The target was a hemerythrin-like domain-containing protein from Actinomycetes.

Target sequence: MAWSNELRRVHDRLREALTVTQQALADGEPAEPATRELLLFCHGFCAALTAHHEGEDLGLFPAIAEQYPELRETLYYLRQDHSMMAHLLTGLQAAVARAAPPAELARHLEGLAAIMESHFRYEERQLLTVLKTLSLDTHPEIVGPL

Starting minibinder sequence: SKKEKKKIFLEKKEKFYELAEEFTKSKSSEVKKELKELLSLALDDQVVNFVISFFSNIEEYSKEFIFLLILRIERDFKFKFFN

Folding the sequences together gives this model.
């Protein structure tokens, strides 16, 4: 299995999940409490993005750092991006817990979307070639559940 | 040269801090325009818009997040002006 294909696939699924969630929020009543369906979309996206980054931080990135020590600084920057998005996800998750209106949920997603897409492009540019050759002695959850 | 690229990077970094501080204090539309133009040299439009919104509402963010975002902006400038 080429791990470069798995990373692209997971990123594309997360891009799709974000787009679907943003569209669903745009169709909702902007000032009324979000419906259970909209809250589930937001929650599912938060859980999926979190799991993806945890899989990278705990599995994929350590494996890359072992075989490619020259990428350790790049991986440090990528983990900083994960921390920044975790802070933004905390704000969205709190709004979900309050059943905030779709307009408020959408504002949380706008900042997260900008940072996530910029991060995915940087990560793909830096890592996809390496992932074509990476040894697969690592655990199967290295890039997360999607 | 590498020395010239470092000088340019440091000049843009200093200008960023000056404009960000001034915009945070004044919320001036002219400072906002200057800050957006500077950020656009290294950042995508969506990220620029988020950064502007961030400085407009900086009190809503933790010190840890502020630090992380500043490091990210510096990273993007470093790559732009050293490459």

Every structure and binding outcome described here was predicted by computation, not measured.

## Mutant 1

Phe79Ile replaced an aromatic residue in the binder's fourth helix that rested against target Tyr122. Computed binding went up, and the mutant became the baseline. Isoleucine kept the Tyr122 contact, so a smaller, branched hydrophobic group may simply have fitted better beside the tyrosine ring.

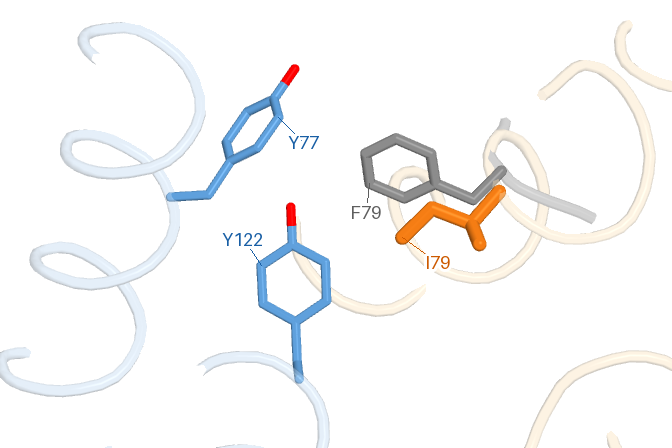
Phe79Ile near target Tyr77 and Tyr122, with the old side chain gray, the new one orange and target residues blue. Each close-up shows one of several predicted models, with close polar atoms joined by dashes; a bond that most other predictions lack is treated as absent in the text.

## Mutant 2

Glu64Gln+Lys78Leu removed two charges from helix 4, where Glu64 lay against target His87 and Lys78 grazed target Glu73 and Tyr77. Predicted affinity was lower, and the baseline stood. Gln64 still met His87, but Leu78 made no lasting contact. Losing a positive charge near Glu73 could have mattered, although neither substitution was tested alone.

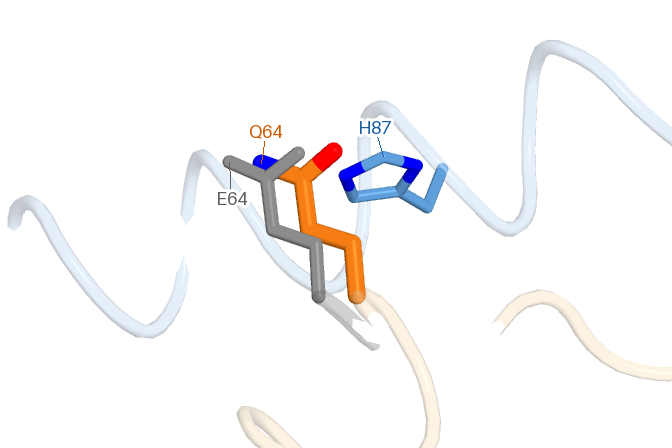
Glu64Gln beside target His87.

## Mutant 3

Glu64Tyr+Phe65Trp+Ile79Phe enlarged three binder side chains. On the target, Glu64 had touched His87, Phe65 had covered Met84, His87 and Leu88, and Ile79 had met Tyr122. The calculation strongly disfavored the combination and gave no reliable bound arrangement. Neighboring large rings may have crowded His87, and the earlier substitution at 79 was also undone.

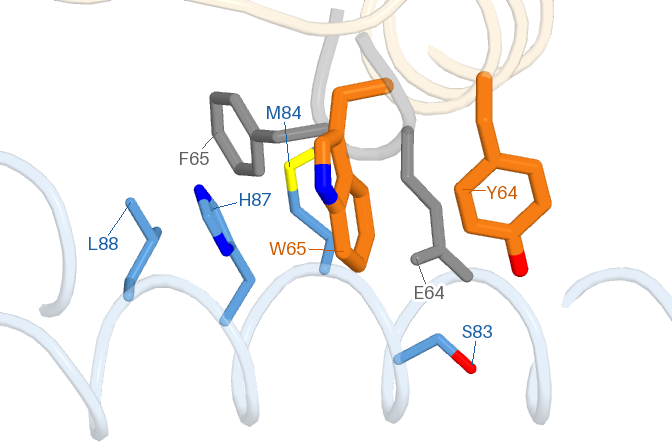
Phe65Trp and Glu64Tyr with target Ser83, Met84, His87 and Leu88.

## Mutant 4

Asp44Asn+Phe50Met+Phe65Met altered the binder's salt bridge to target Arg121, its Phe50 contact with target Gly111 and Ile115, and its Phe65 contact around target Met84. Computed binding fell sharply, and the binder could not be placed with confidence. A charge and two rigid rings disappeared together, so the cause remained unresolved.

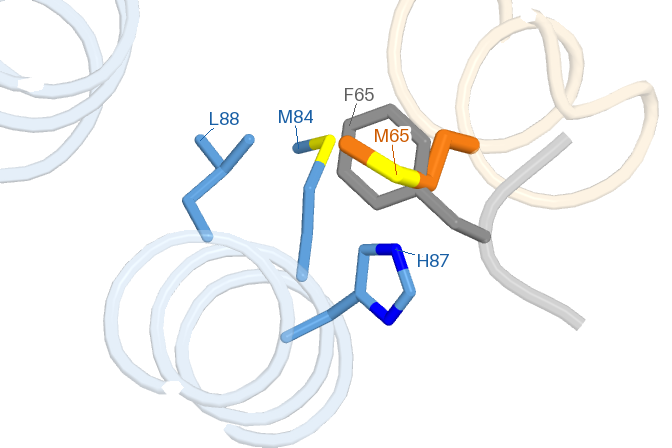
Phe65Met with target Met84, His87 and Leu88.

## Mutant 5

Glu18Lys+Gln46Arg changed a helix 1 residue with no persistent target contact and a helix 3 residue lying on target Ala114. The predicted effect was positive, and both were carried forward. Arg46 formed a salt bridge with target Glu110 while packing against Ala113 and Ala114, as suits a long side chain with a charged tip. This was the likelier source of the gain, though Lys18, still away from the target, could have contributed indirectly.

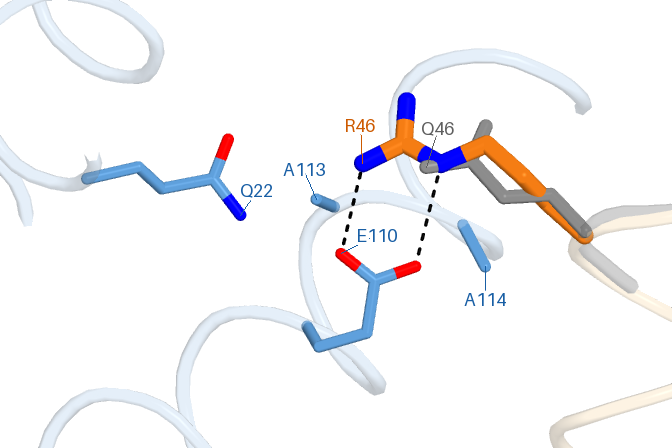
Gln46Arg with target Gln22, Glu110, Ala113 and Ala114.

## Mutant 6

Leu71Gln put a polar group on helix 4, where leucine only brushed target Gln80. Predicted affinity was essentially unchanged, and leucine was kept. Glutamine made the same marginal contact, suggesting that this site did not need a hydrophobic group.

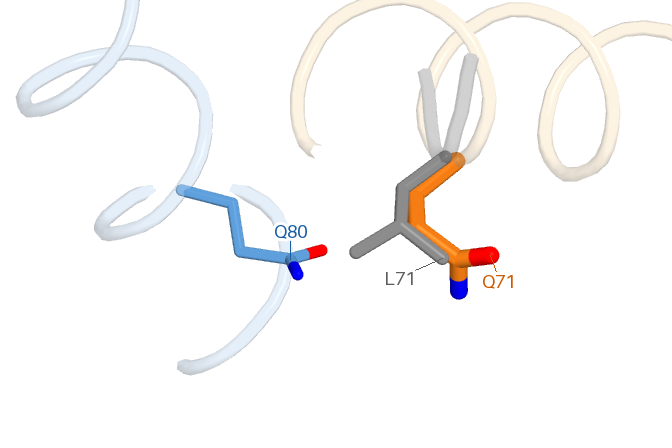
Leu71Gln near target Gln80.

## Mutant 7

Glu64Tyr, this time alone, replaced the binder glutamate lying against target His87. Computed binding went down steeply. Tyrosine only skimmed target Ser83 and His87, so its rigid ring apparently could not settle where the flexible glutamate had. This substitution might have sufficed to explain the result of mutant 3.

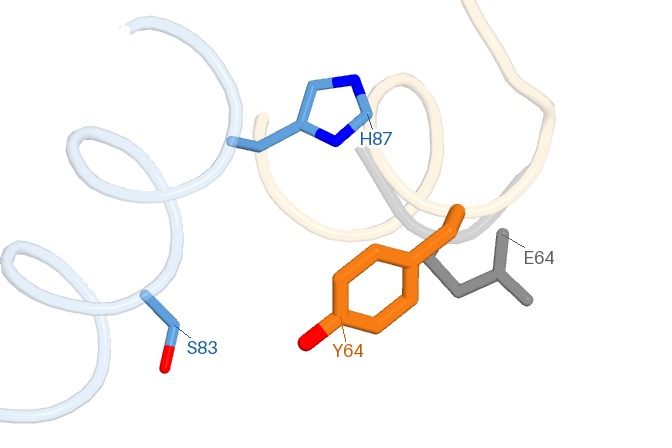
Glu64Tyr with target Ser83 and His87.

## Mutant 8

Asn57His+Glu64Lys+Phe65Ala changed a binder loop residue without a regular partner, the glutamate on target His87, and the ring covering target Met84, His87 and Leu88. The predicted effect was about neutral, and the baseline was retained.

His57 stayed unengaged, Lys64 packed against His87, and Ala65 barely reached Met84 and His87. Binder Arg72 lost its contact with Met84, while binder Glu60 gained a salt bridge to target Arg107. Gains and losses may have canceled, but neither an acid at 64 nor a ring at 65 appeared indispensable.

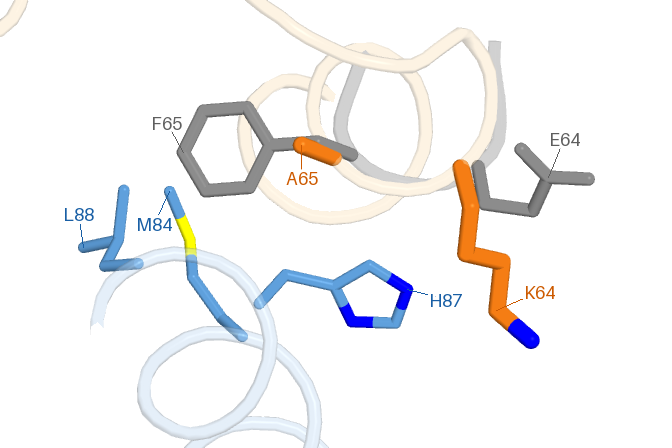
Phe65Ala and Glu64Lys with target Met84, His87 and Leu88.

## Mutant 9

Val47Ile+Ser62Ala+Leu71Arg altered the binder's helix 3 contact with target Ala114 and its slight contacts with target His87 and Gln80, respectively. Predicted affinity was far lower, with no dependable model of the complex. Isoleucine may have been too large against Ala114, but the former contacts did not single out a cause.

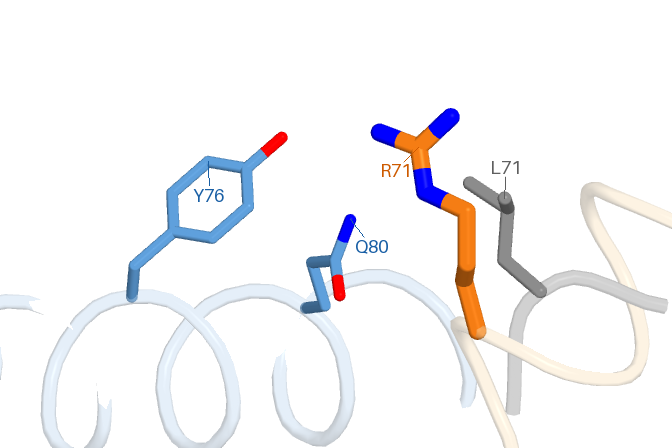
Leu71Arg, superimposed on the baseline pose, near target Tyr76 and Gln80.

## Mutant 10

Val48Thr+Asn57His+Phe65Ala combined changes at two binder positions lacking stable target contacts with removal of the ring on target Met84, His87 and Leu88. The calculation favored this mutant, which became the baseline.

Thr48 remained unengaged and Ala65 only grazed His87, but His57 now packed against target Arg107. Binder Glu60 also formed a salt bridge with Arg107, while lying against the like-charged target Glu104. Removing the ring may have let the loop settle closer. Mutant 8 had shared two of these substitutions without a net gain, so keeping Glu64, adding Thr48, or both probably made the difference.

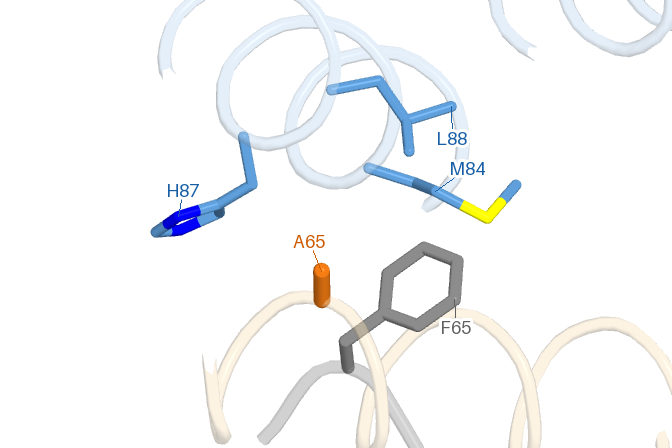
Phe65Ala with target Met84, His87 and Leu88.

## Mutant 11

Glu60Arg reversed the charge of a binder loop residue that sat against target Glu104, paired with Arg107 and hydrogen-bonded to His108. The predicted effect was strongly negative, and no convincing binding mode emerged. The bonds to Arg107 and His108 seemed to be worth more than any relief from repulsion by Glu104.

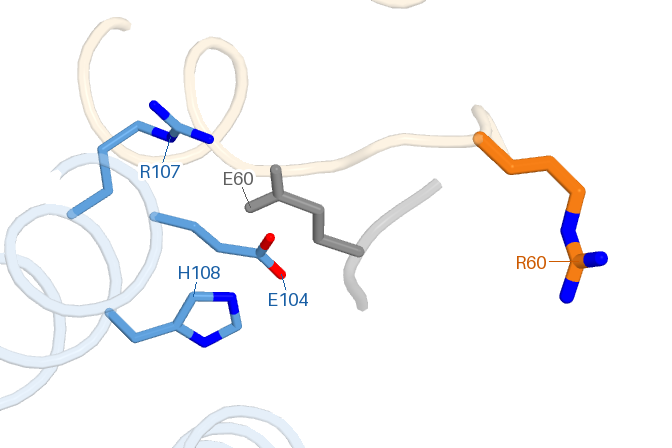
Glu60Arg, overlaid on the baseline pose, with target Glu104, Arg107 and His108.

## Mutant 12

Ser53Gly+Leu69Ile+Leu71Gly reshaped binder Leu69, which rested on target Met84, and removed side chains that brushed target Arg107 and Gln80. Computed binding dropped greatly, leaving the binder's placement uncertain. Glycine tends to destabilize helices, so introducing it into both helices 3 and 4 could have loosened the fold. Isoleucine's different branching may also have fitted poorly.

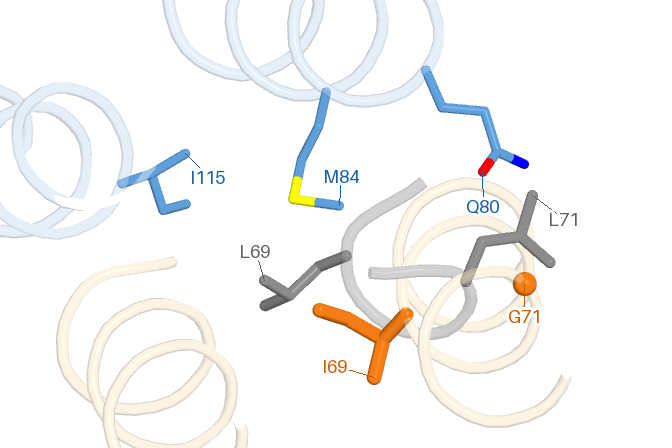
Leu69Ile and Leu71Gly with target Gln80, Met84 and Ile115.

## Mutant 13

Val47Tyr+Ile79Ala enlarged the binder residue on target Ala114 and shortened the one that by now touched both target Tyr77 and Tyr122. The pair was heavily disfavored by the calculation. Tyr47 only grazed target Ser118, and Ala79 lost hold of the tyrosines. Binder Ala65 moved against His87, but Arg46 left Ala113 and Glu60 left Glu104. One side chain was probably too large and the other too small.

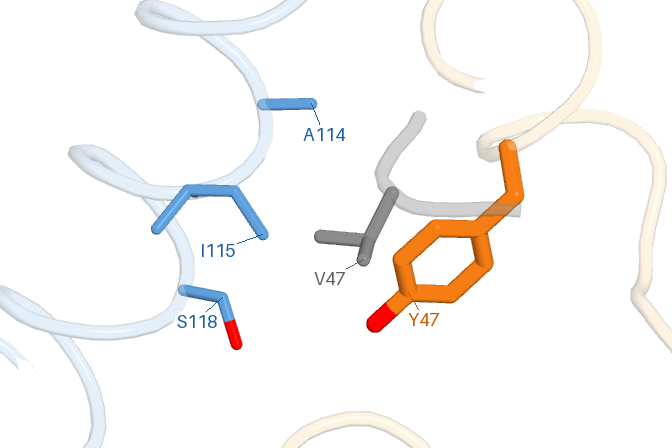
Val47Tyr with target Ala114, Ile115 and Ser118.

## Mutant 14

Glu64Asp shortened the binder side chain on target His87 while preserving its charge. Predicted affinity was much lower, and no trustworthy complex was obtained. Since glutamate, glutamine and lysine had all packed against His87, reach and flexibility seemed more important than charge alone. Aspartate's weaker preference for helices might have added to the loss.

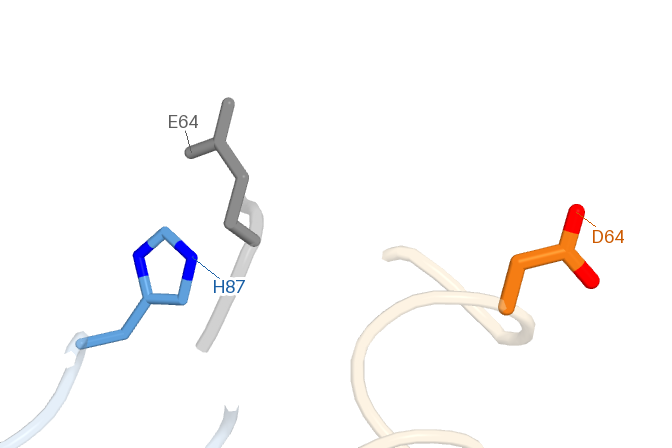
Glu64Asp, laid onto the baseline pose, beside target His87.

## Mutant 15

Tyr61Met replaced a ring in the binder's loop that packed against target Leu88 and His108. Computed binding went far down, without a well-defined bound position. A flexible methionine presumably could not reproduce the broad, flat surface that tyrosine offered these residues.

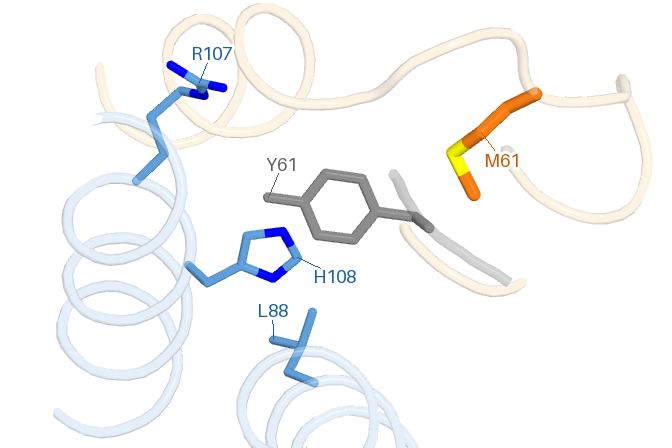
Tyr61Met, superimposed on the baseline pose, with target Leu88, Arg107 and His108.

## Mutant 16

Arg72Trp changed a helix 4 residue that formed a salt bridge with target Asp81, lay on Met84 and hydrogen-bonded to Ser118. The substitution had a large negative predicted effect. Tryptophan hydrogen-bonded to Asp81 and packed against target Met84, Ile115 and Ser118, while binder Glu60 slipped away from Glu104. The added packing apparently could not replace the charge pair and the Ser118 hydrogen bond.

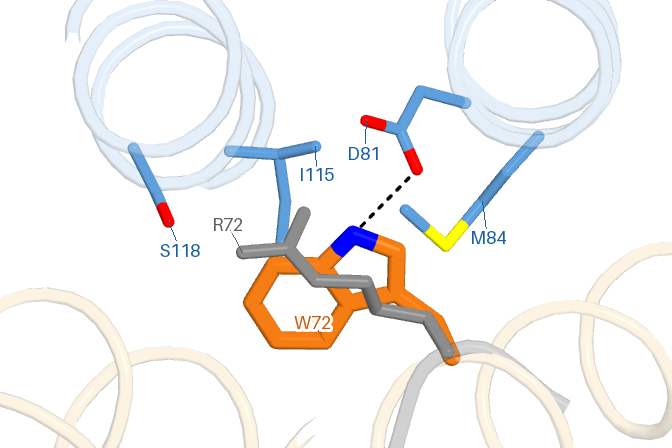
Arg72Trp with target Asp81, Met84, Ile115 and Ser118.

## Mutant 17

Glu60Lys placed a different positive residue at the binder site that touched target Glu104 and bonded to Arg107 and His108. The calculation disfavored it by a wide margin and could not dock it reliably. The agreement with Glu60Arg pointed to charge rather than a peculiarity of arginine's shape.

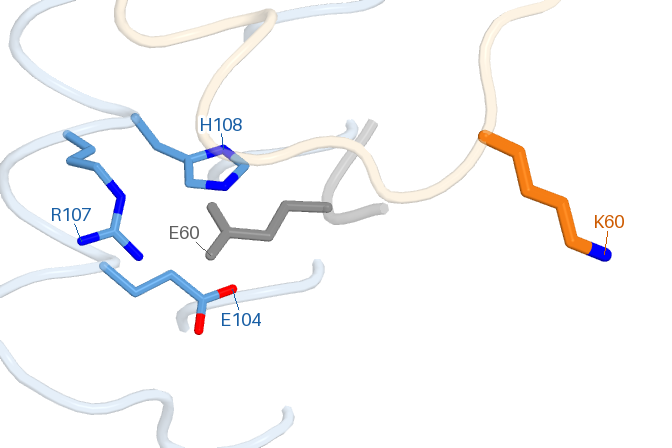
Glu60Lys, overlaid on the baseline pose, with target Glu104, Arg107 and His108.

## Mutant 18

Glu60Val+Tyr61Trp+Leu71Trp replaced the binder's partner for target Arg107 and His108, its ring on target Leu88 and His108, and its light contact with target Gln80. Predicted affinity ended up far below the baseline's. Val60 made no sustained contact, Trp61 kept only Leu88, and binder His57 left Arg107. Trp71 gained packing against target Tyr76, Tyr77 and Gln80, but this seemingly did not offset the loop's weakened grip.

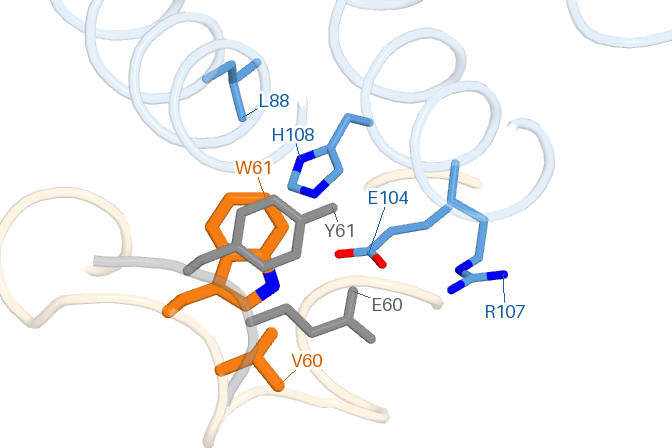
Glu60Val and Tyr61Trp with target Leu88, Glu104, Arg107 and His108.

## Mutant 19

Tyr61Trp+Leu69Arg altered the binder's contacts with target Leu88 and His108 and with target Met84, respectively. Computed binding declined severely, and the complex had no credible geometry. Arginine may have brought a charge into a hydrophobic contact, while tryptophan may again have fitted the loop poorly.

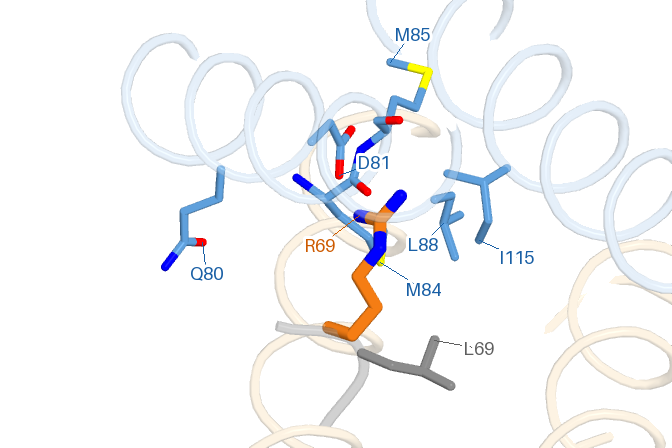
Leu69Arg, laid onto the baseline pose, with target Gln80, Asp81, Met84, Met85, Leu88 and Ile115.

## The final design and the target's preferences

The best design was mutant 10, carrying Glu18Lys+Gln46Arg+Val48Thr+Asn57His+Phe65Ala+Phe79Ile relative to the start. Its predicted affinity was far higher than the starting design's, and its interface was modelled with confidence.

Final sequence: SKKEKKKIFLEKKEKFYKLAEEFTKSKSSEVKKELKELLSLALDDRVTNFVISFFSHIEEYSKEAIFLLILRIERDFKIKFFN

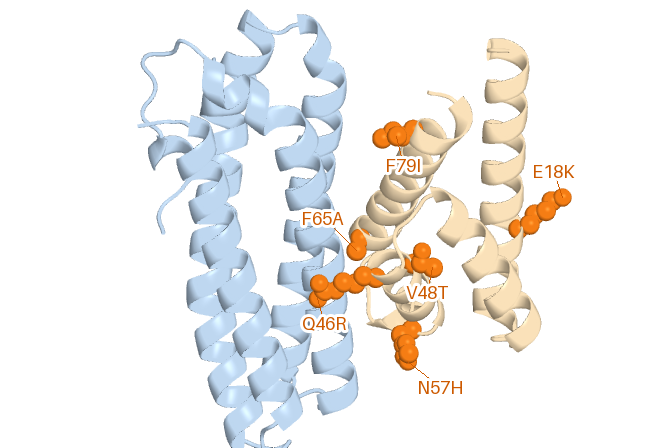
The final complex, with the target pale blue, the binder pale orange and side chains differing from the start as orange spheres.

The predictions favored hydrophobic packing on the target's helices, supported by well-placed charges. Binder Phe50 covered target Leu88, Gly111 and Ile115, Leu68 and Leu69 met Met84, and the compact Val47 sat on Ala114. Single substitutions supported tyrosine at binder position 61, against Leu88 and His108, and isoleucine at 79, against Tyr77 and Tyr122. Position 64 preferred a long, flexible side chain on His87, with glutamate the best supported. Alanine sufficed at 65 alongside the loop contact between binder His57 and target Arg107.

The favored charges were binder Glu60 for target Arg107 and His108, Arg72 for Asp81 and Ser118, and probably Arg46 for Glu110. Binder Arg75 also paired with Asp81, and Lys78 with Glu73.

The calculations argued against a positive charge at binder position 60, methionine at 61, aspartate or tyrosine at 64, and tryptophan at 72. On the weaker evidence of combined substitutions, they also discouraged added bulk at 47, tryptophan at 61, a charge at 69, alanine at 79 and glycine within the binding helices.